Researcher: How does an antibody grip a surface where greasy aromatic rings sit among charged and polar groups, covering the rings while leaving the polar groups with partners? That is the problem on this target, a homing endonuclease LAGLIDADG domain-containing protein.

The target sequence is: MAPELVISYQDALLFVKHRLTGFAHGMLKPWALEHGMNYSMLVNLKNDKIHKQTPLLLQRLLGLFGFETSPMRIQADGVPTYVFLLKDKRTVKAFRQQLQFFDATPNT

The starting antibody Fv is: VH: QVQLVQSGAEVKKPGSSVKVSCKASGYTFTILPLNWVRQAPGQGLEWIGQIKPRSGKTNYNAKFQGRVTITVDKSTTTAYMELSSLRSEDTAVYFCAGLGFGPFGPYFAYWGQGTTVTVSS VL: DIQMTQSPSSLSASVGDRVTITCKASQDILNFLAWYQQKPGKAPKFLIYYASSSGWGVPDRFSGSGSGTDFTLTISSLQPEDFATYFCQQGYIFPLTFGQGTKLEIK

Backbone model:
């Protein structure tokens, strides 16, 4: 497997949270319904209320936000986690650029 | 509602600097990345750079790297763009613009009214 | 850098006409493409994001389509207030870049 073609679970989560937070008031619910997704789950995801990894939900949201991925389970420092495979280095660069357009989530 | 209000027109001599301000209101200032875009007379739009107000981190178009500095003052919710070593081809309308809130960024949802900078001897 | 090329550079049309403007990216930008309208002496006005999603309050006659490198803005029935210059913009990677513009004039 080509490690330069993967993005971390945390970077994927950060990207998806930025996109979900960007919905105008009242627009996330109808969008979730249109795509057959649970509105409360999306709210919980963007508000850090989901404490286990949800790779299939992130894969779907990444795809809807422009990045088709394949989740992969790996061991990082002996801890199982997920990463996401993209098709090439240019797409990984584009993903990182998309993440860099916005400030990181504040800890306050 | 989001408003971006810019400082007034400037007439400058070659070799000098200009600093344009952009006062933001109607939202929490630290959320919206602020960008500067210019338009020379009869020309298209040219992106100059971006600042993220929370972190102060910037990204500049390489064409302007070394001549441009974008800053924010969080206490006044104001962004600034300073362009140095001015030349006649820097004559343009300078816009501040905010990235949209939405799933599908970056796009410029909010624009200031523009600031005309004229560089002439 | 990603170059954005619009066609045509200008066109003349009449009220009620269907107008199509195209935008080509020099490389794949997925759907990270926006459209803007600009009238003389004014700041650009946002119309379309993510290639095909309308901004708030944008009239239904404006629609966007395309993905990858080829994108289209369509005005289904031209109104007097639609005579303006239109720009596309890629939001895929820095530096953010615009098409050169398409000037839409009254015939």
């Amino acid at each position: 497997m080509a490690p330069e073609l993967v993005i971390s679970y945390q970077d994927a989560l950060l990207f998806v949270k930025h996109r979900l937070t960007g919905f105008a008031h009242g627009m996330l619910k109808p969008w979730a319904l249109e795509h057959g997704m649970n509105y409360s789950m999306l709210v919980n995801l963007k508000n850090d209320k989901i404490h286990k990894q949800t790779p299939l939900l992130l894969q779907r949201l990444l795809g809807l936000f422009g990045f088709e991925t394949s989740p992969m389970r790996i061991q990082a420092d002996g801890v199982p986690t997920y990463v996401f495979l993209l098709k090439d280095k240019r797409t990984v660069k584009a993903f990182r650029q998309q993440l860099q357009f916005f400030d990181a989530t504040p800890n306050t | 509602q989001v408003q971006l209000v810019q400082s007034g027109a400037e007439v400058k001599k070659p070799g000098s600097s200009v600093k344009v301000s952009c006062k933001a209101s109607g939202y929490t200032f630290t959320i919206l990345p602020l960008n500067w875009v210019r338009q020379a007379p009869g020309q298209g739009l040219e992106w100059i750079g971006q600042i993220k107000p929370r972190s102060g981190k910037t990204n500049y178009n390489a064409k302007f790297q070394g001549r441009v500095t974008i800053t924010v003052d969080k206490s006044t919710t104001t962004a600034y763009m300073e362009l140095s070593s001015l030349r006649s081809e820097d004559t343009a309308v300078y816009f501040c613009a905010g990235l949209g809130f939405g799933p599908f960024g970056p796009y410029f949802a909010y624009w200031g009214q523009g600031t005309t900078v004229t560089v002439s001897s | 850098d990603i170059q954005m090329t619009q066609s045509p550079s200008s066109l003349s049309a009449s009220v009620g006409d269907r107008v199509t403007i195209t935008c080509k990216a020099s490389q794949d930008i997925l759907n990270f493409l926006a459209w803007y309208q600009q009238k003389p002496g004014k700041a650009p006005k946002f119309l379309i994001y993510y290639a095909s999603s309308s901004g708030w309050g944008v009239p239904d006659r404006f629609s966007g389509s395309g993905s990858g490198t080829d994108f289209t803005l369509t005005i289904s029935s031209l109104q007097p207030e639609d005579f303006a210059t239109y720009f596309c913009q890629q939001g895929y990677i820095f530096p953010l870049t615009f098409g050169q513009g398409t000037k839409l004039e009254i015939k």

Modeller: Every structure and binding effect I describe is a computed prediction, not a measurement. Numbering is sequential along each chain. Antibody residues are marked heavy or light, and all others belong to the target.

Researcher: What does heavy T30S + heavy G102N + light Y92R do?

Modeller: Predicted affinity falls, so the start remains the working design. Light Tyr92, in CDR-L3, rests against Ala94 and hydrogen-bonds through its backbone to Gln98, while the two heavy residues only graze the target. The variant has no reliable pose, so contacts cannot explain the loss.

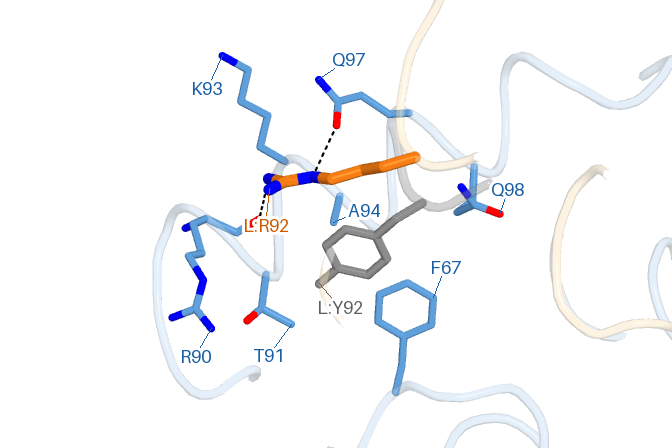
Light Y92R is shown near Ala94 and Gln98, with the old side chain gray, the new one orange and target residues blue. Throughout, dashed lines are the polar contacts of just the one model drawn; the text counts only contacts that most of the models share.

Researcher: And heavy L99G + heavy P103I + light L96S?

Modeller: It is computed to be unfavorable. Heavy Leu99 lies against Phe102, heavy Pro103 against Phe23 and Phe65, and light Leu96 against target Phe101. Shrinking both leucines plausibly uncovers aromatic surface, but the variant cannot be placed with confidence.

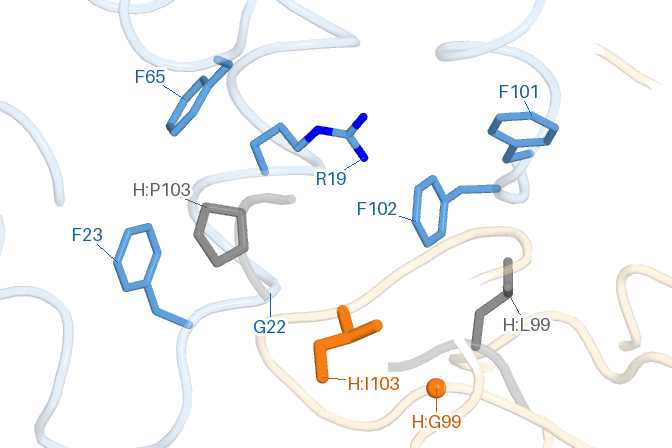
Heavy P103I and L99G are overlaid on the earlier pose near target Phe23, Phe65 and Phe102.

Researcher: What about heavy S55T?

Modeller: Predicted binding is essentially unchanged, and serine stays. In CDR-H2, heavy Ser55 hydrogen-bonds to Asp103 through both backbone and side chain. Threonine hardly reaches it, but heavy Arg54 gains a salt bridge to that aspartate, which may compensate.

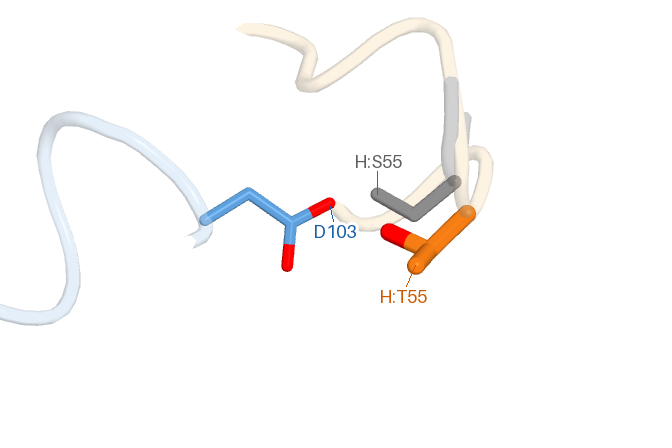
Heavy S55T is shown beside Asp103.

Researcher: How does heavy K52N + heavy G102D + light G91Y fare?

Modeller: It is expected to be a weaker binder. Heavy Lys52 bonds to the Gln100 backbone and lies along target Phe101, Phe102 and Asp103, while the light Gly91 backbone bonds to Gln98. Asparagine may be too short or tyrosine too bulky, though no dependable pose shows either.

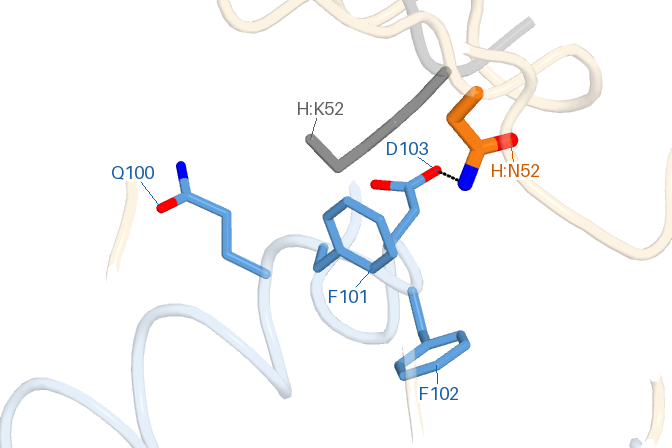
Heavy K52N is shown with target Gln100 through Asp103.

Researcher: And heavy K57G?

Modeller: Predicted affinity holds about level, and the mutation is not kept. Neither lysine nor glycine at this CDR-H2 position makes lasting contact with the target.

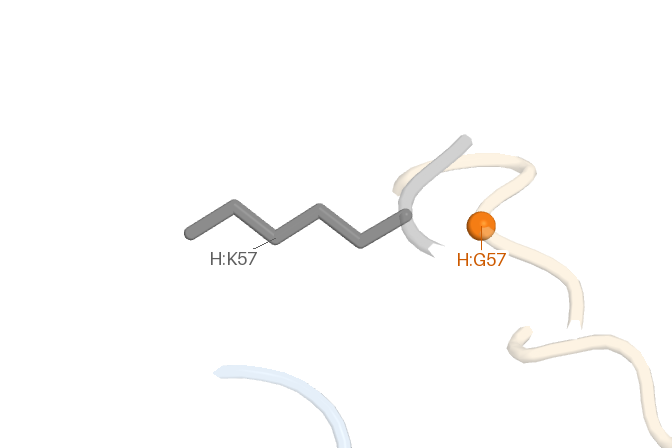
Heavy K57G is shown with no target residue close enough to draw.

Researcher: What comes of heavy I31N + heavy F104Y?

Modeller: Predicted affinity rises sharply, and this becomes the working design. Heavy Ile31 has no steady contact, whereas heavy Asn31 sits against Thr21 and hydrogen-bonds to its backbone, which a hydrocarbon side chain cannot do. Nearby in CDR-H1, heavy Gly26 and heavy Thr28 gain hydrogen bonds to His25.

Heavy position 104 trades faint contacts with Trp31, Leu64 and Phe65 for one with Arg19, and CDR-H3 loses some packing on Gly22 and Phe65. The new CDR-H1 bonds likely explain the gain, but neither mutation is tested alone.

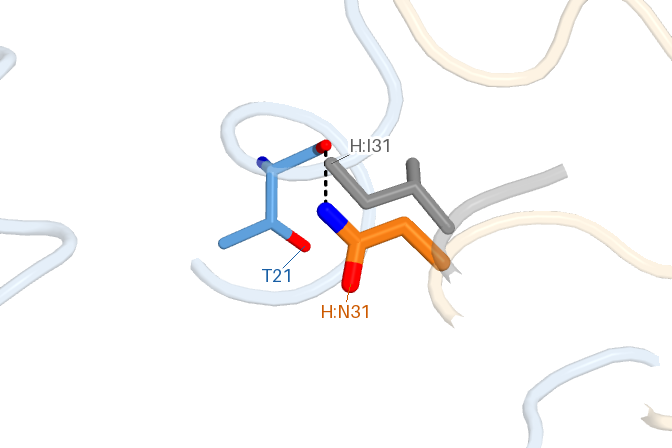
Heavy I31N is shown beside Thr21, with the old binder overlaid on the new pose.

Researcher: What does heavy P103M do?

Modeller: Predicted binding is reduced. Methionine gains a backbone hydrogen bond to Arg19 but gives up proline's packing on Phe23, and heavy Thr28 loses a bond to His25. The rigid ring may help shape CDR-H3.

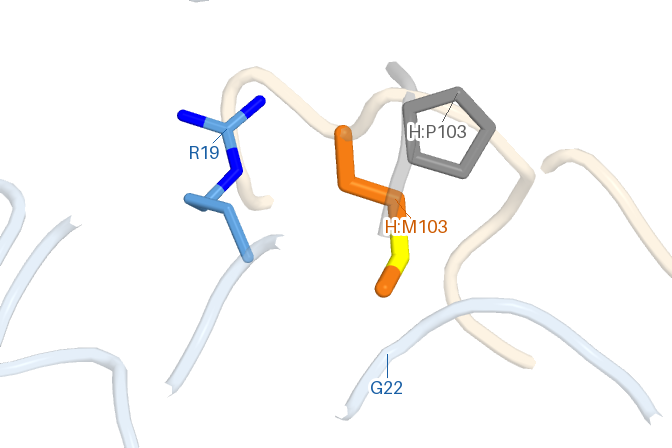
Heavy P103M is shown near Arg19 and Gly22, with the old binder overlaid on the new pose.

Researcher: And heavy N31T + heavy P33K + light Y50F?

Modeller: That is computed to be strongly unfavorable. Heavy Thr31 lets go of Thr21, and the His25 bonds vanish. Light Phe50 still rests on Phe65 and Gly66 but, lacking tyrosine's hydroxyl, loses the bonds to Arg19 and the Phe65 backbone. New contacts, including heavy Lys33 on Phe102, apparently fall short of compensating.

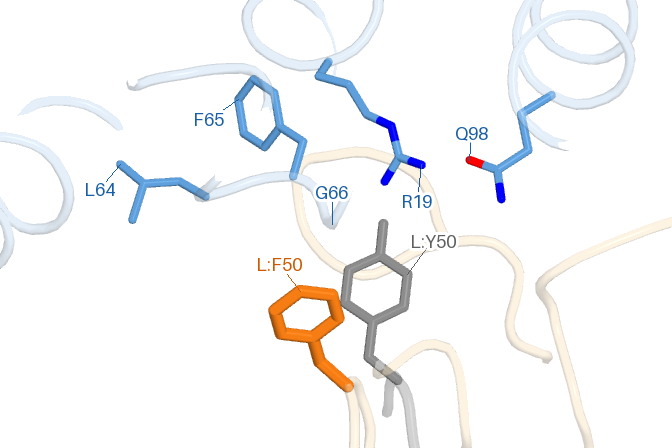
Light Y50F is shown with Arg19, Phe65 and Gly66.

Researcher: How about heavy Y27L?

Modeller: Predicted affinity falls. Heavy Tyr27 leans on Ala24, while leucine finds no stable contact, and both its neighbours lose their His25 bonds. I infer that the ring helps position this stretch of CDR-H1.

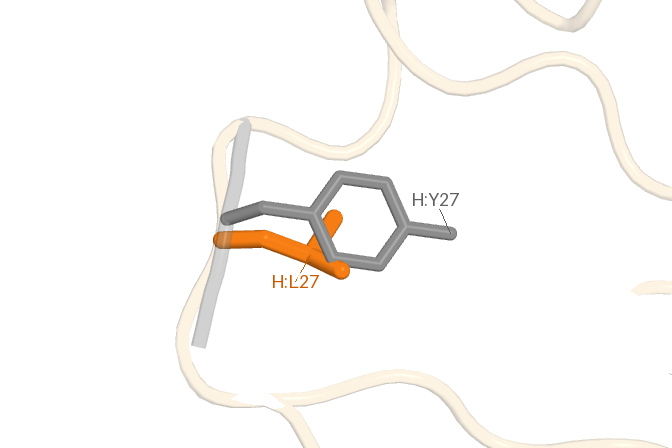
Heavy Y27L is shown with the old binder overlaid on the new pose and no target residue in drawing range.

Researcher: And light Y92D?

Modeller: Predicted binding is improved, so the mutation enters the working design. Tyrosine's packing on Ala94 gives way to a salt bridge with Arg90, while light Asp28 loses its own bridge to that arginine. The new carboxylate may be better placed to meet the charge.

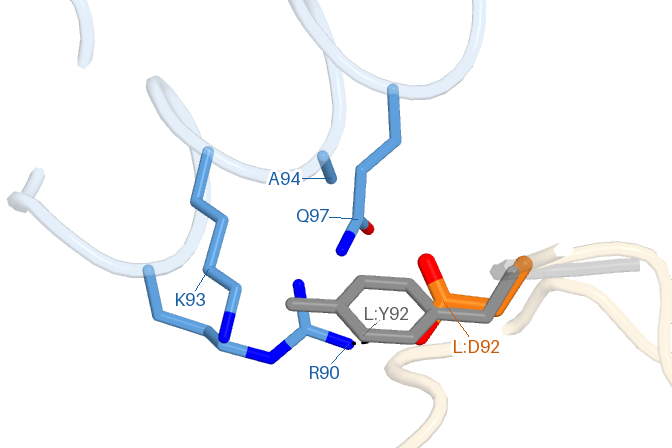
Light Y92D is shown with Arg90 and Ala94.

Researcher: What happens with heavy Y104R + light Y50N?

Modeller: It is expected to be a much weaker binder. Neither new residue holds the target, so the contacts of light Tyr50 with Arg19, Phe65 and Gly66 disappear. Heavy Phe101 also stops packing on Arg19, and heavy Gly26 releases His25. An arginine replacing a tyrosine that brushes Arg19 could introduce charge repulsion.

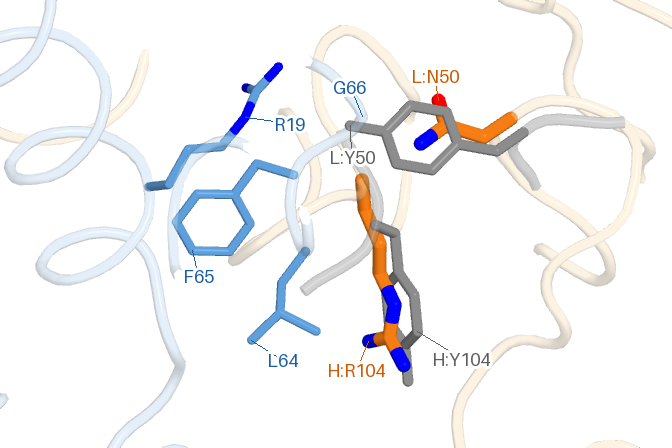
Light Y50N and heavy Y104R are shown with Arg19, Phe65 and Gly66.

Researcher: And light Y50D + light D92Y + light F94L?

Modeller: This is computed to be favorable and becomes the working design. The restored light Tyr92 lies on Ala94 and Gln97, light Asp28 regains its Arg90 bridge, and light Leu30 reaches Ala94. Light Leu94 covers target Phe101, as phenylalanine does.

Light Asp50, in CDR-L2, keeps none of tyrosine's contacts, so those seem dispensable here. The contacts do not reveal which mutation supplies the gain.

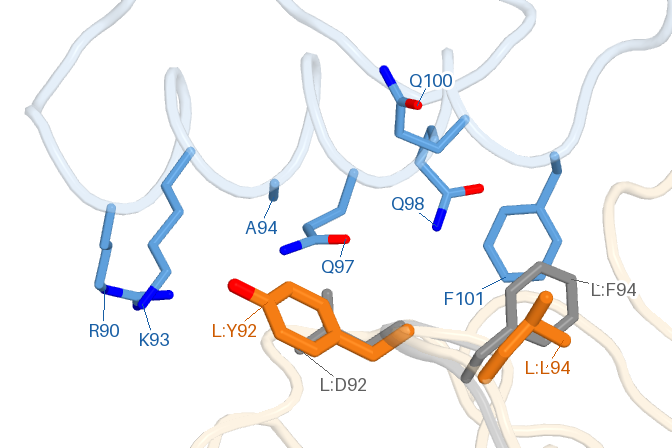
Light D92Y and F94L are shown with target Arg90, Ala94, Gln97 and Phe101.

Researcher: What about heavy N31I + heavy G102D + light I93P?

Modeller: Predicted affinity falls steeply, and no trustworthy pose emerges. In the working design, heavy Asn31 bonds to Thr21, the heavy Gly102 backbone bonds to Arg19, and light Ile93 touches Gln97. Losing the amide could matter, as could restricting the loops by removing glycine or adding proline.

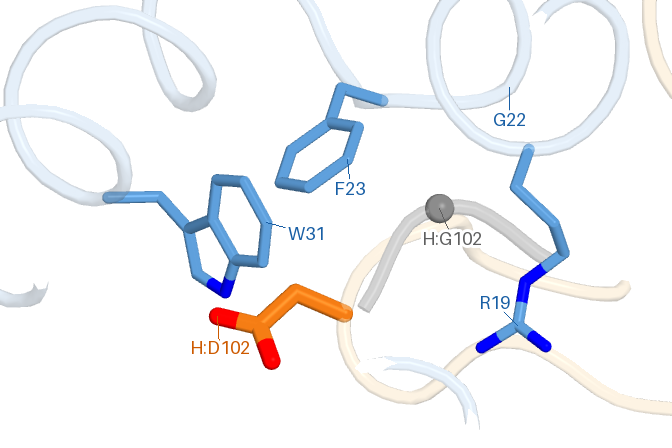
Heavy G102D is overlaid on the earlier pose near Arg19, Gly22 and Phe23.

Researcher: How does heavy N31D + light G91A + light Y92F come out?

Modeller: Predicted binding is greatly reduced. The pose shifts: heavy Asp31 leaves Thr21 and only skims His18, light Ala91 lacks glycine's bond to Gln98, and the His25 bonds go. Light Phe92 lies on Arg90 and Ala94. Aspartate's side chain cannot donate a hydrogen bond as asparagine's can, which is one possible cause.

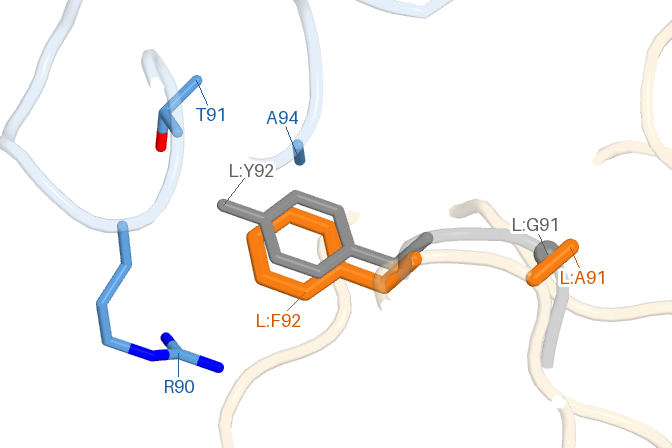
Light Y92F and G91A are shown near Arg90 and Ala94, with the old binder overlaid on the new pose.

Researcher: And light L30K + light Y92I + light L94T?

Modeller: A far weaker binder is expected. Light Leu30, in CDR-L1, rests on Arg90 and Ala94, whereas lysine merely grazes Thr91. Light Ile92 still meets Ala94, and light Thr94 still meets target Phe101, though smaller side chains may bury them less well. Farther off, heavy Arg54 leaves target Ala104 and Pro106, and one His25 bond is lost.

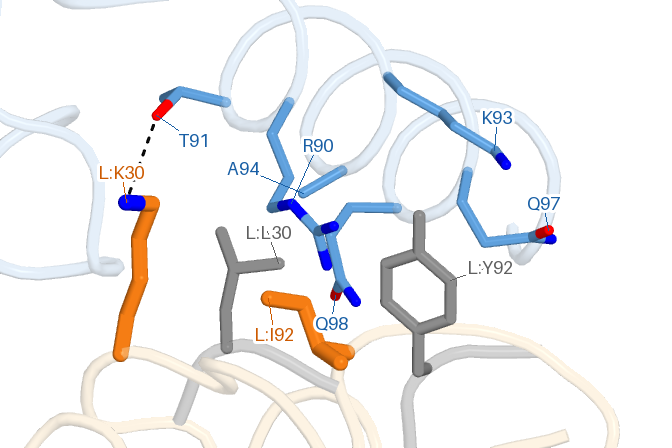
Light Y92I and L30K are shown with Arg90, Thr91, Ala94 and Gln98.

Researcher: What does heavy L32I + heavy G105S + heavy P106M give?

Modeller: It is computed to be very unfavorable. CDR-H3 gains contacts: heavy Ser105 bonds to Arg19, and heavy Met106 extends proline's packing on target Phe101 to Gln98 and Phe102. But the pose moves, heavy Ile32 loses leucine's hold on Gly22, and the His25 bonds break. One loop's gains seem to come at another's expense.

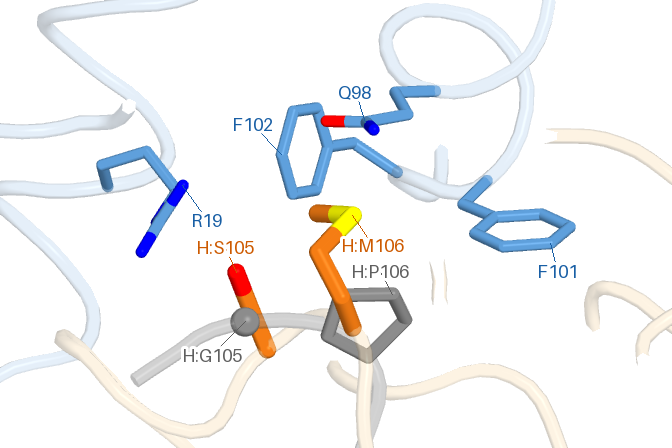
Heavy P106M and G105S are shown with target Arg19, Gln98, Phe101 and Phe102.

Researcher: And heavy L32M + light I93L?

Modeller: Predicted affinity falls. Methionine also loses Gly22, suggesting that leucine's shape suits that spot. Light Leu93 keeps Gln97 and adds Lys93, but light Gly91 releases Gln98, light Leu30 leaves Ala94, and light Leu96 leaves target Phe101.

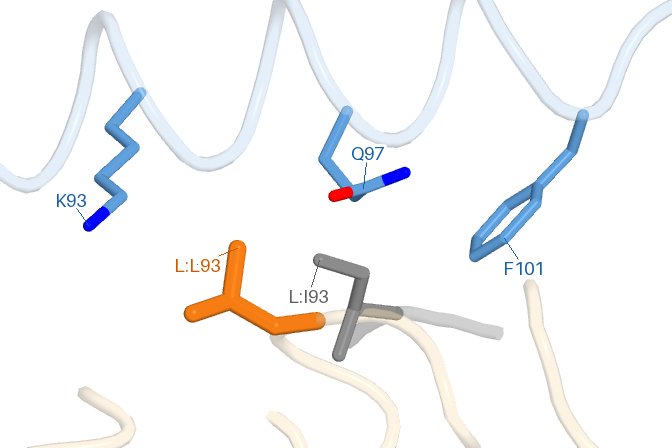
Light I93L is shown with target Lys93, Gln97 and Phe101.

Researcher: What about light L96F?

Modeller: Predicted binding is sharply reduced. Both side chains touch target Phe101, yet with phenylalanine the heavy chain loses its His25 bonds, despite new contacts elsewhere. The larger ring may alter how the whole Fv sits.

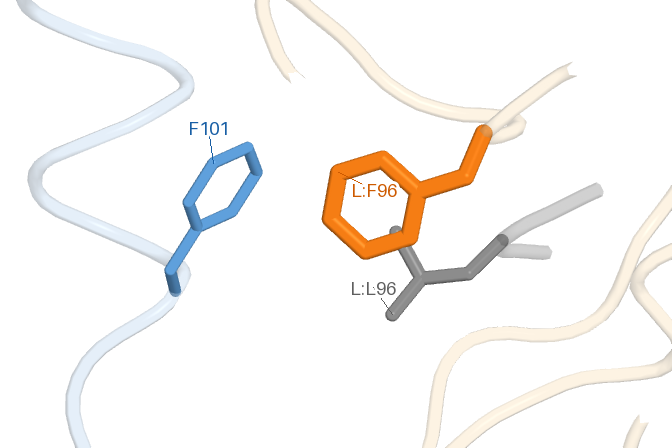
Light L96F is shown beside target Phe101.

Researcher: Which design is best overall?

Modeller: The one carrying heavy I31N + heavy F104Y + light Y50D + light F94L. It is expected to be a much stronger binder than the start, and its interface is predicted with confidence.

Its sequence is: VH: QVQLVQSGAEVKKPGSSVKVSCKASGYTFTNLPLNWVRQAPGQGLEWIGQIKPRSGKTNYNAKFQGRVTITVDKSTTTAYMELSSLRSEDTAVYFCAGLGFGPYGPYFAYWGQGTTVTVSS VL: DIQMTQSPSSLSASVGDRVTITCKASQDILNFLAWYQQKPGKAPKFLIYDASSSGWGVPDRFSGSGSGTDFTLTISSLQPEDFATYFCQQGYILPLTFGQGTKLEIK

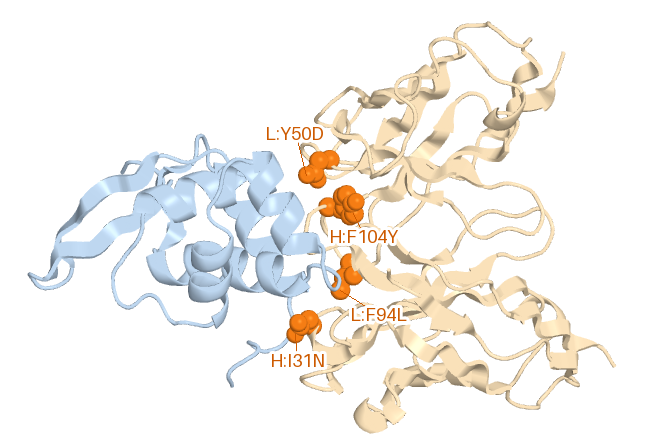
The whole final complex shows the target in pale blue, the binder in pale orange and side chains that differ from the start as orange spheres.

Researcher: So what does this target want from a binder?

Modeller: The predictions favor hydrogen bonds around a snug hydrophobic centre. In CDR-H1, that means an amide at heavy 31 for Thr21, with heavy Gly26 and heavy Thr28 bonding to His25, supported by aromatic heavy Tyr27 and by heavy Leu32. Heavy Lys52, heavy Arg54 and heavy Ser55 supply hydrogen bonds around Asp103, and the CDR-H3 backbone meets Arg19.

Target Phe101 is covered by nonpolar side chains: heavy Phe101, heavy Pro106, light Leu94 and light Leu96. Heavy Pro103 covers Phe23, the light Gly91 backbone meets Gln98, and Arg90 takes a carboxylate from light 28 or 92.

The predictions argue against phenylalanine at light 96, leucine at heavy 27 and methionine at heavy 103. Replacing glycine at heavy 102 or light 91 also looks risky, though that evidence comes only from combined mutations. Above all, they favor keeping the His25 bonds: every variant that loses any of them has lower predicted affinity, whatever it gains elsewhere.